# Mutating a minibinder against an ArsR-type helix-turn-helix protein

The target is an HTH arsR-type domain-containing protein from Bacteria candidate phyla.

Target sequence: MKCTQKSDLESISNILTIVSQPNRLQIICLLNKGELCVCKITDALDLKQNLISHHLNLLKNIGLLNTRREGKNIFYSLDKATYKIFQKNIKNIFSL

Starting minibinder: GSSEEAIEMFKMMVRDVLNQFIFQGKLKKIKSKADVEAFVKEFEKELRKFYKNFKKFSDGENKKEDDKLFDKLLKLAMKILMKIFEKKAKQ

All structures and outcomes below reflect a computer model's view of the interface, and none was measured in a laboratory.

## Trial 1: M9F/M13L/D16H/N53Y

In the binder's first helix, M9 grazed target L51, M13 lay against target H54, and D16 formed a salt bridge with target R24, hydrogen-bonded to target H54 and touched target L58. In the second helix, N53 hydrogen-bonded to target S53 and rested on target N57.

Together, the mutations were predicted to compromise binding severely, and the starting design remained the parent. The variant could not be placed reliably on the target. Losing the negative charge opposite target R24 was a plausible cause, though the mutations were not separated.

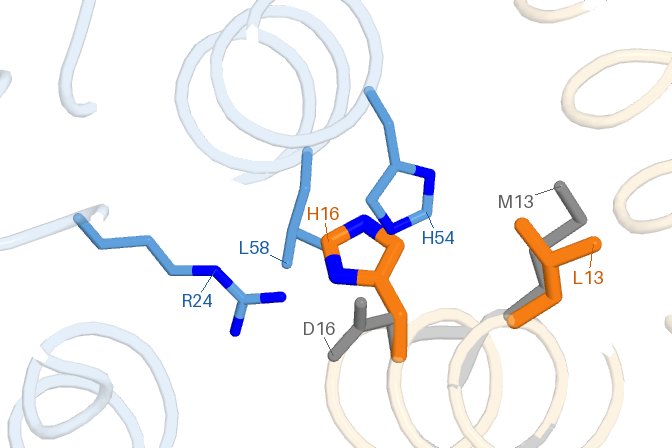
D16H and M13L laid onto the parent's pose near target R24, H54 and L58, with old side chains in gray, new ones in orange and target residues in blue. Each close-up shows one of several predicted models, with close polar atoms joined by dashes; the description keeps to bonds found in a majority of the models.

## Trial 2: F54Q

Binder F54, in the second helix, rested against target N50. The glutamine variant was probably a better binder, according to the prediction, and became the parent.

Q54 kept that contact and added a hydrogen bond, suggesting that the target's amide favored a polar partner over a plain phenyl ring. Elsewhere, binder E5 gained a salt bridge with target K48, and binder M9 reached target H54.

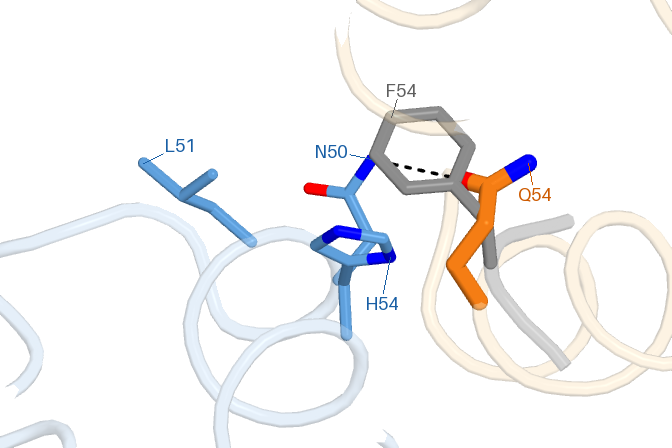
F54Q beside target N50, L51 and H54.

## Trial 3: M13L/Q20L/Q54Y/F57N

Binder M13 lay against target H54, Q20 in the same helix hydrogen-bonded to target N61, and Q54 to target N50. Binder F57, in the second helix, covered target Q49, N50 and S53. Computed binding was enhanced by this set, and all four mutations were carried forward.

L20 touched target L58 and N61, while Y54 lay against target N50, L51 and H54 and made a hydrogen bond to N50 involving backbone. L13 only brushed target H54, and binder N57 had no lasting partner. The previous gains at binder E5 and M9 disappeared, as did the hydrogen bond from binder N53. Added packing on the target's leucines may have outweighed these losses, but no single mutation could be credited.

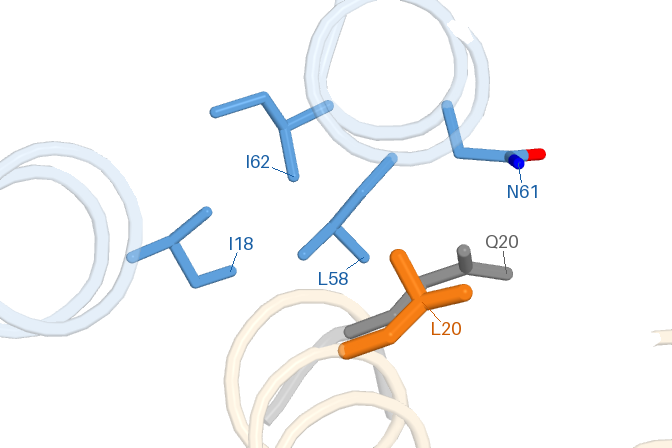
Q20L among target I18, L58, N61 and I62.

## Trial 4: D16N/N19H/K28E/F50Q

Binder D16 paired with target R24 and H54, and N19, a turn further along, touched target I18. K28, in the following loop, formed a salt bridge with target E10, while F50 in the second helix lay against target H54.

The model indicated much weaker binding, and the parent was kept. No dependable arrangement of the complex emerged. Neutralizing D16 and reversing the charge of K28 would undo their salt bridges, a likely cost that could not be separated from the other changes.

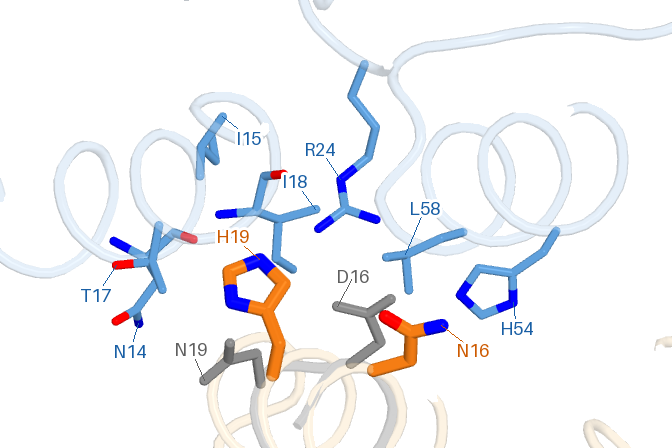
D16N and N19H laid onto the parent's pose near target I18, R24, H54 and L58.

## Trial 5: M12H/D16N/I22Q/Y54E

Binder M12, in the first helix, rested on target L51 and H54, close to the salt bridge between binder D16 and target R24. Binder I22 grazed target N14, and Y54 contacted target N50, L51 and H54.

This variant was predicted to be a far worse binder and was discarded. Its position on the target was uncertain. It shared D16N with the preceding variant, again pointing toward the carboxylate, although placing polar groups against target L51 could also have hurt.

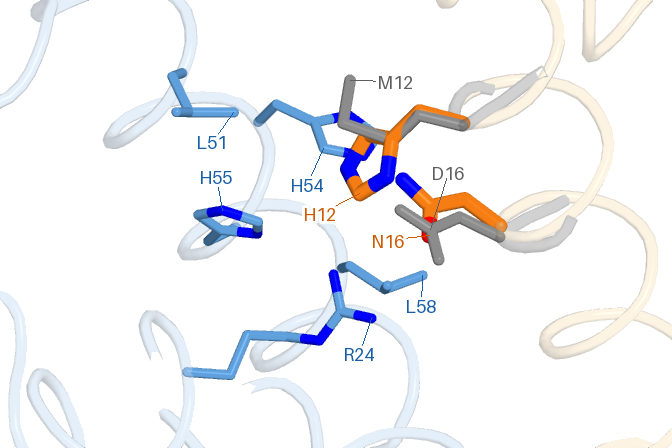
D16N and M12H laid onto the parent's pose near target R24, L51, H54 and L58.

## Trial 6: Q24R/N53V

Neither binder Q24, in the first helix, nor N53, in the second, held a consistent target contact in the parent. Predicted binding was improved by replacing them, and the variant became the new parent.

Binder R24 hydrogen-bonded to target N61, and V53 settled against target S53 and N57. Binder L13 now packed on target H54, F50 reached target N57, and Y54 made a hydrogen bond to target N50, although L20 left target L58. Arginine's reach and valine's compact nonpolar surface may each have put an idle position to use.

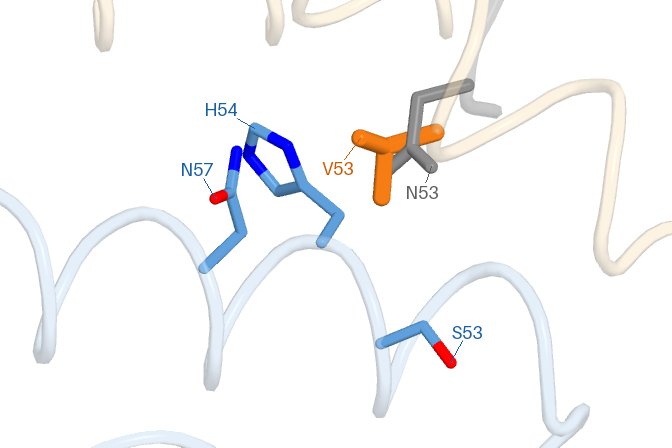
N53V beside target S53, H54 and N57.

## Trial 7: E46Q/F50L

In the binder's second helix, E46 skimmed target N61, while F50 spanned target H54, N57 and L58. In the model, the pair appeared to weaken binding sharply, so the parent stood.

Q46 found no stable partner, and L50 reached only target H54. The hydrogen bonds from binder R24 to target N61 and from binder N57 to target Q49 were lost, along with V53's contact with target S53. Leucine may have been too small to replace the ring, loosening the surrounding interface.

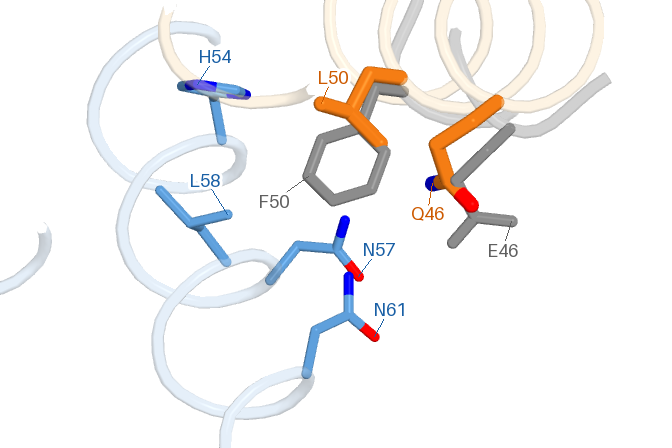
F50L and E46Q near target H54, N57, L58 and N61.

## Trial 8: L20F/F23Y/K28A/N57V

Binder L20 touched target N61, F23 in the first helix nestled against target N14, I15 and I62, and K28 paired with target E10. In this parent, binder N57 lay along target Q49, N50 and S53, hydrogen-bonding to Q49 and, backbone to backbone, to N50.

The prediction was for a much poorer binder, and nothing was carried forward. The complex was too uncertain for its contacts to be interpreted. The mutations added bulk at binder positions 20 and 23 while removing a charge and an amide, any of which might have mattered.

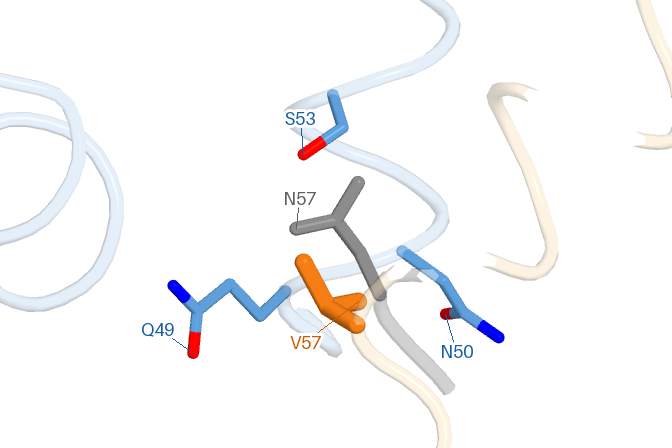
N57V beside target Q49, N50 and S53.

## Trial 9: L20F/F23M/F50L/N57Q

This trial changed binder L20, next to target N61, and binder N57, hydrogen-bonded to target Q49. It also replaced the rings of F23, against target N14, I15 and I62, and F50, against target H54, N57 and L58.

Modelled binding was greatly diminished, leaving the parent in place. The model found no trustworthy binding position. Methionine and leucine are nonpolar but lack phenylalanine's broad, rigid face, so poorer shape matching was one possible explanation.

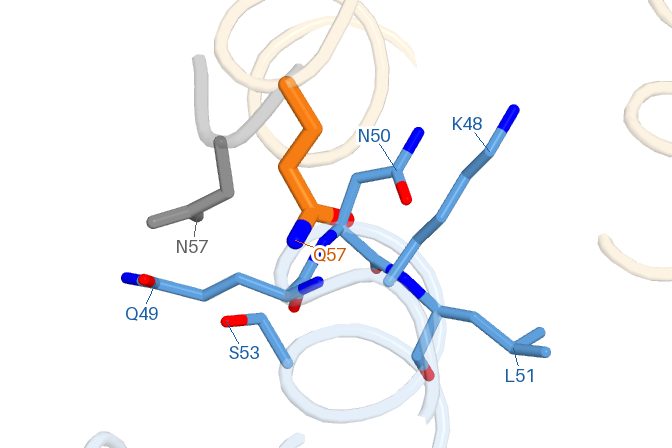
N57Q laid onto the parent's pose near target Q49, N50 and S53.

## Trial 10: L20E

Binder L20 rested on target N61, close to the nonpolar L58 and I62 of the target. Glutamate here was predicted to compromise binding heavily and was not kept.

E20 hydrogen-bonded to target N61, as did binder E46, but binder R24 lost its own bond to that residue and F50 lost contact with target N57. The new bonds perhaps failed to repay the cost of shielding a charge from water beside a nonpolar patch. The starting glutamine had offered a hydrogen bond without that charge.

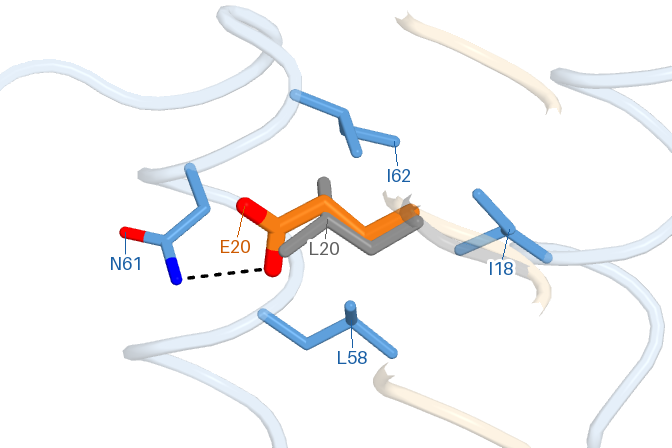
L20E among target I18, L58, N61 and I62.

## Trial 11: K52E

Binder K52, in the second helix, had no persistent contact with the target. Reversing its charge was probably neutral for predicted binding, and the parent was retained. E52 likewise stayed clear of the target, which presumably explained the tolerance.

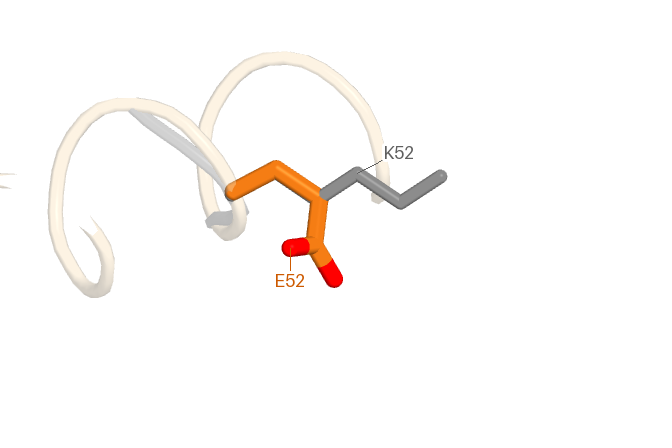
K52E, with no target residue close enough to be drawn.

## Trial 12: S58G

Binder S58, in the loop after the second helix, touched target N50. Computed binding was essentially unaffected by glycine, and the parent again stayed. G58 only grazed target N50, suggesting that the serine's contact at the edge of the interface contributed little.

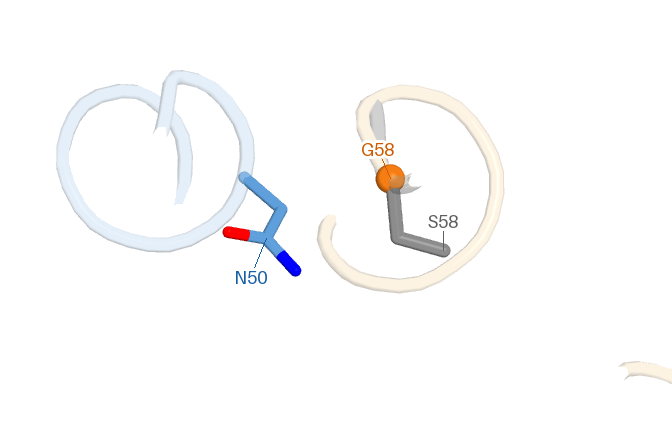
S58G beside target N50.

## Trial 13: F50Y

The ring of binder F50 lay across target H54, N57 and L58. Adding a hydroxyl appeared to reduce binding in the model, so phenylalanine was kept.

Y50 still touched target H54 and L58, but no longer target N57. It hydrogen-bonded to target N61, while binder R24 ceased to do so. As with L20E, a new partner for target N61 seemed to displace the existing one at a cost in packing.

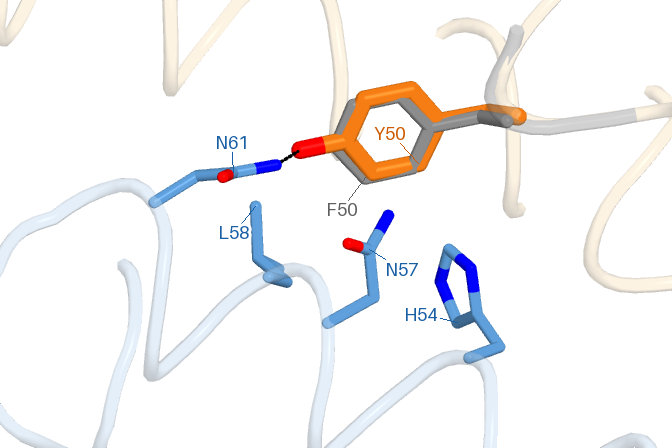
F50Y near target H54, N57, L58 and N61.

## Trial 14: N19H/I22L/R24V/E46R

Binder N19 touched target I18, and I22 brushed target N14. Binder R24 hydrogen-bonded to target N61, which E46 only skimmed.

The variant was expected to bind far less well and was set aside. No credible pose was obtained. Valine could not supply arginine's hydrogen bond, but earlier designs had managed without it, so that loss alone seemed an incomplete explanation.

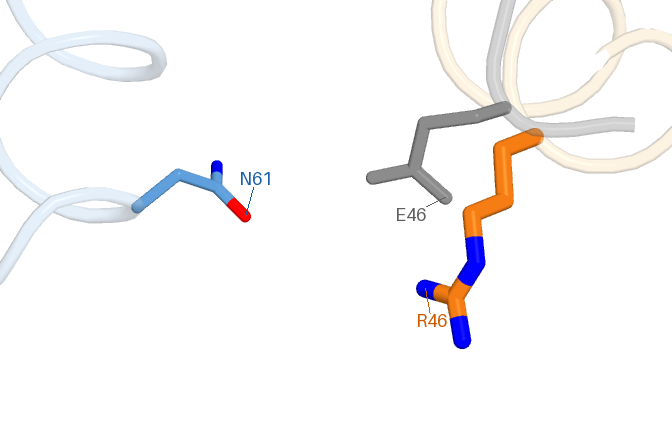
E46R laid onto the parent's pose near target N61.

## Trial 15: I22R/F23L/F50L/S58Q

Binder I22 grazed target N14, F23 rested on target N14, I15 and I62, F50 covered target H54, N57 and L58, and S58 touched target N50. Predicted binding fell steeply with these mutations, and the parent was unchanged.

R22 lay against target N14, and L23 and Q58 kept their predecessors' partners, but L50 again reached only target H54. Binder L20 shifted from target N61 to L58, and binder N57 let go of target Q49. The resemblance to trial 7 cast suspicion on F50L, though it was never tested alone.

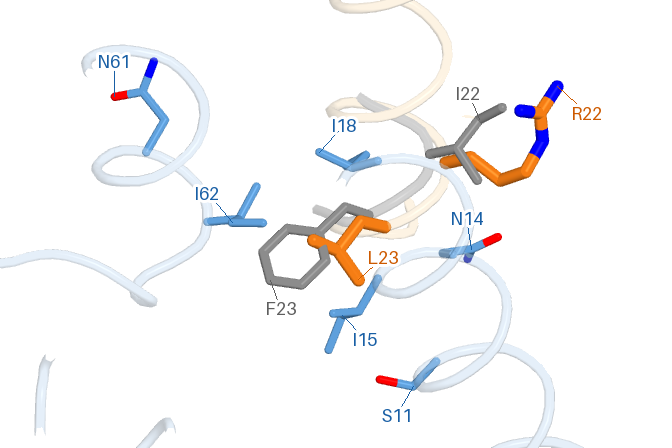
F23L and I22R near target N14, I15, I18 and I62.

## Trial 16: F23H/K28L

Binder F23 sat against target N14, I15 and I62, while K28 made its salt bridge with target E10. The model indicated that the pair badly impaired binding, and it was dropped.

H23 left the isoleucines, touching target S13 and N14 and hydrogen-bonding to target E10. L28 had no regular partner. Binder K26 and L27 moved against target E10, while M12, N19 and L20 lost contact with target H54, I18 and N61, respectively. A polar ring and a missing salt bridge may together have let the first helix slip.

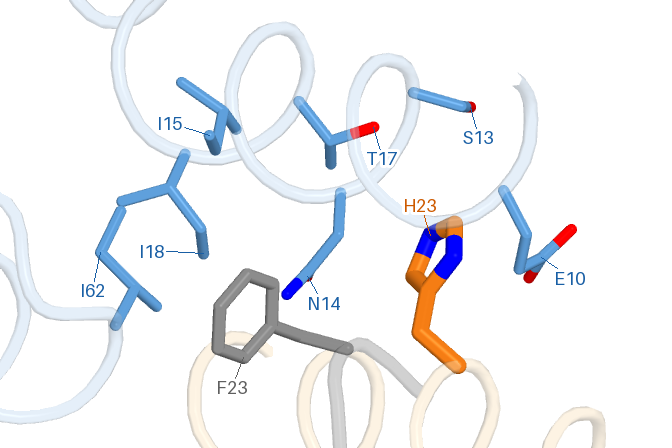
F23H near target E10, S13, N14, I15 and I62.

## Trial 17: N19D/F23M

Binder N19 lay against target I18, a turn away from F23 on target N14, I15 and I62. The variant was probably a worse binder, by prediction, and did not replace the parent.

D19 still touched target I18. M23 kept target N14 and I62 but traded I15 for I18, and binder F50 lost target N57. Either a charge beside an isoleucine or a flexible chain in place of the ring could have been responsible.

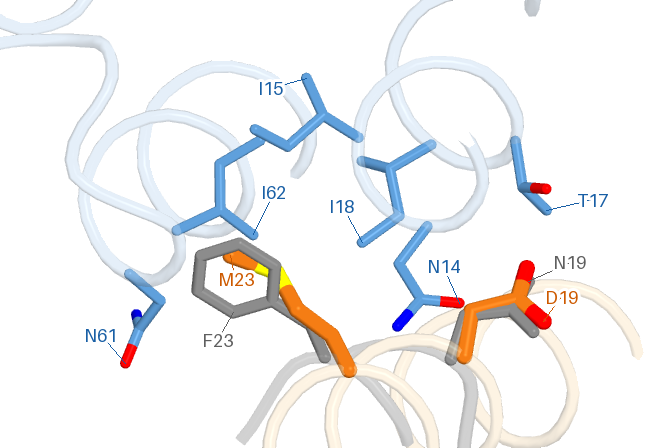
F23M and N19D near target N14, I15, I18 and I62.

## Trial 18: F50Q/N57H

Binder F50 spanned target H54, N57 and L58, and binder N57 contacted target Q49, N50 and S53. Computed binding was strongly diminished by the pair, and the parent was kept.

Q50 hydrogen-bonded to target N57 but gave up the ring's packing. H57 preserved the hydrogen bond to target Q49 and contact with target N50, but lost target S53 and the bond between backbones. Binder R24, V53 and S58 also lost contacts. A hydrogen bond seemed a poor substitute for the aromatic surface, though histidine may have shared the blame.

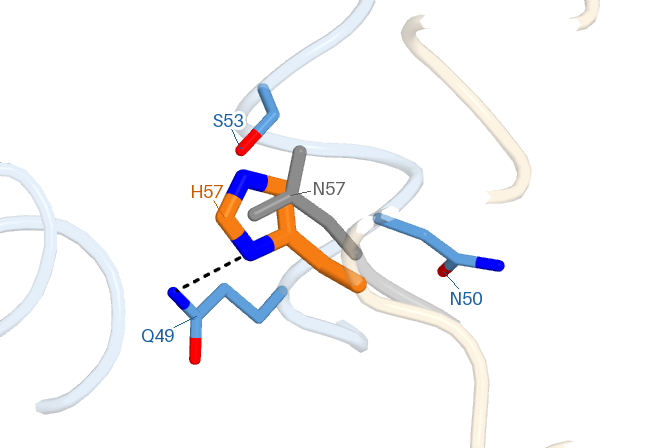
N57H beside target Q49, N50 and S53.

## The resulting design

The best design came from trial 6 and differed from the start by M13L/Q20L/Q24R/N53V/F54Y/F57N. Its interface was modelled with confidence, and it was predicted to bind far better than the starting minibinder.

Final sequence: GSSEEAIEMFKMLVRDVLNLFIFRGKLKKIKSKADVEAFVKEFEKELRKFYKVYKKNSDGENKKEDDKLFDKLLKLAMKILMKIFEKKAKQ

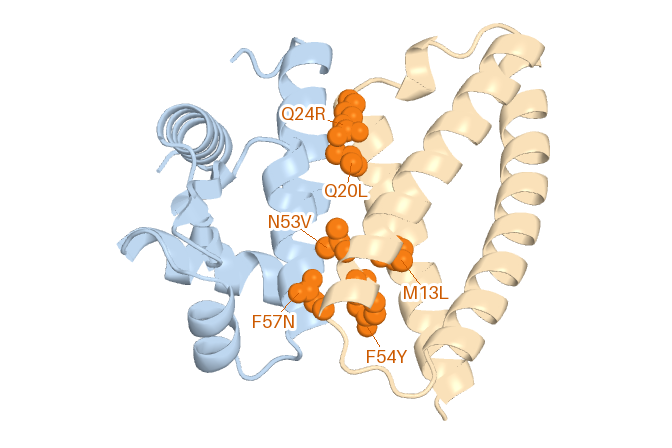
The whole final complex, with the target in pale blue, the binder in pale orange and side chains that differ from the start as orange spheres.

## What the predictions favor

The predictions favored a nonpolar center with aromatic rings at binder F23, against target I15 and I62, and F50, against target H54, N57 and L58. Binder M12 and L13 added packing around target H54, and L20 and V53 extended it along the same target helix. Salt bridges from binder D16 to target R24 and from K28 to target E10 persisted in the best design. Every variant altering D16, F23 or K28 fared worse, although always alongside other mutations.

Around that center, the favored side chains could hydrogen-bond to the target's amides: binder R24 to target N61, Y54 to target N50, and binder N57 to target Q49. Binder positions 52 and 58 tolerated the single changes tried.

The clearest things to avoid were a negative charge at binder position 20 and a hydroxyl on the ring at position 50. Smaller or polar replacements for either phenylalanine also appeared only in poorer variants. In these models, a new hydrogen bond did not pay when it came at the expense of established packing and bonds.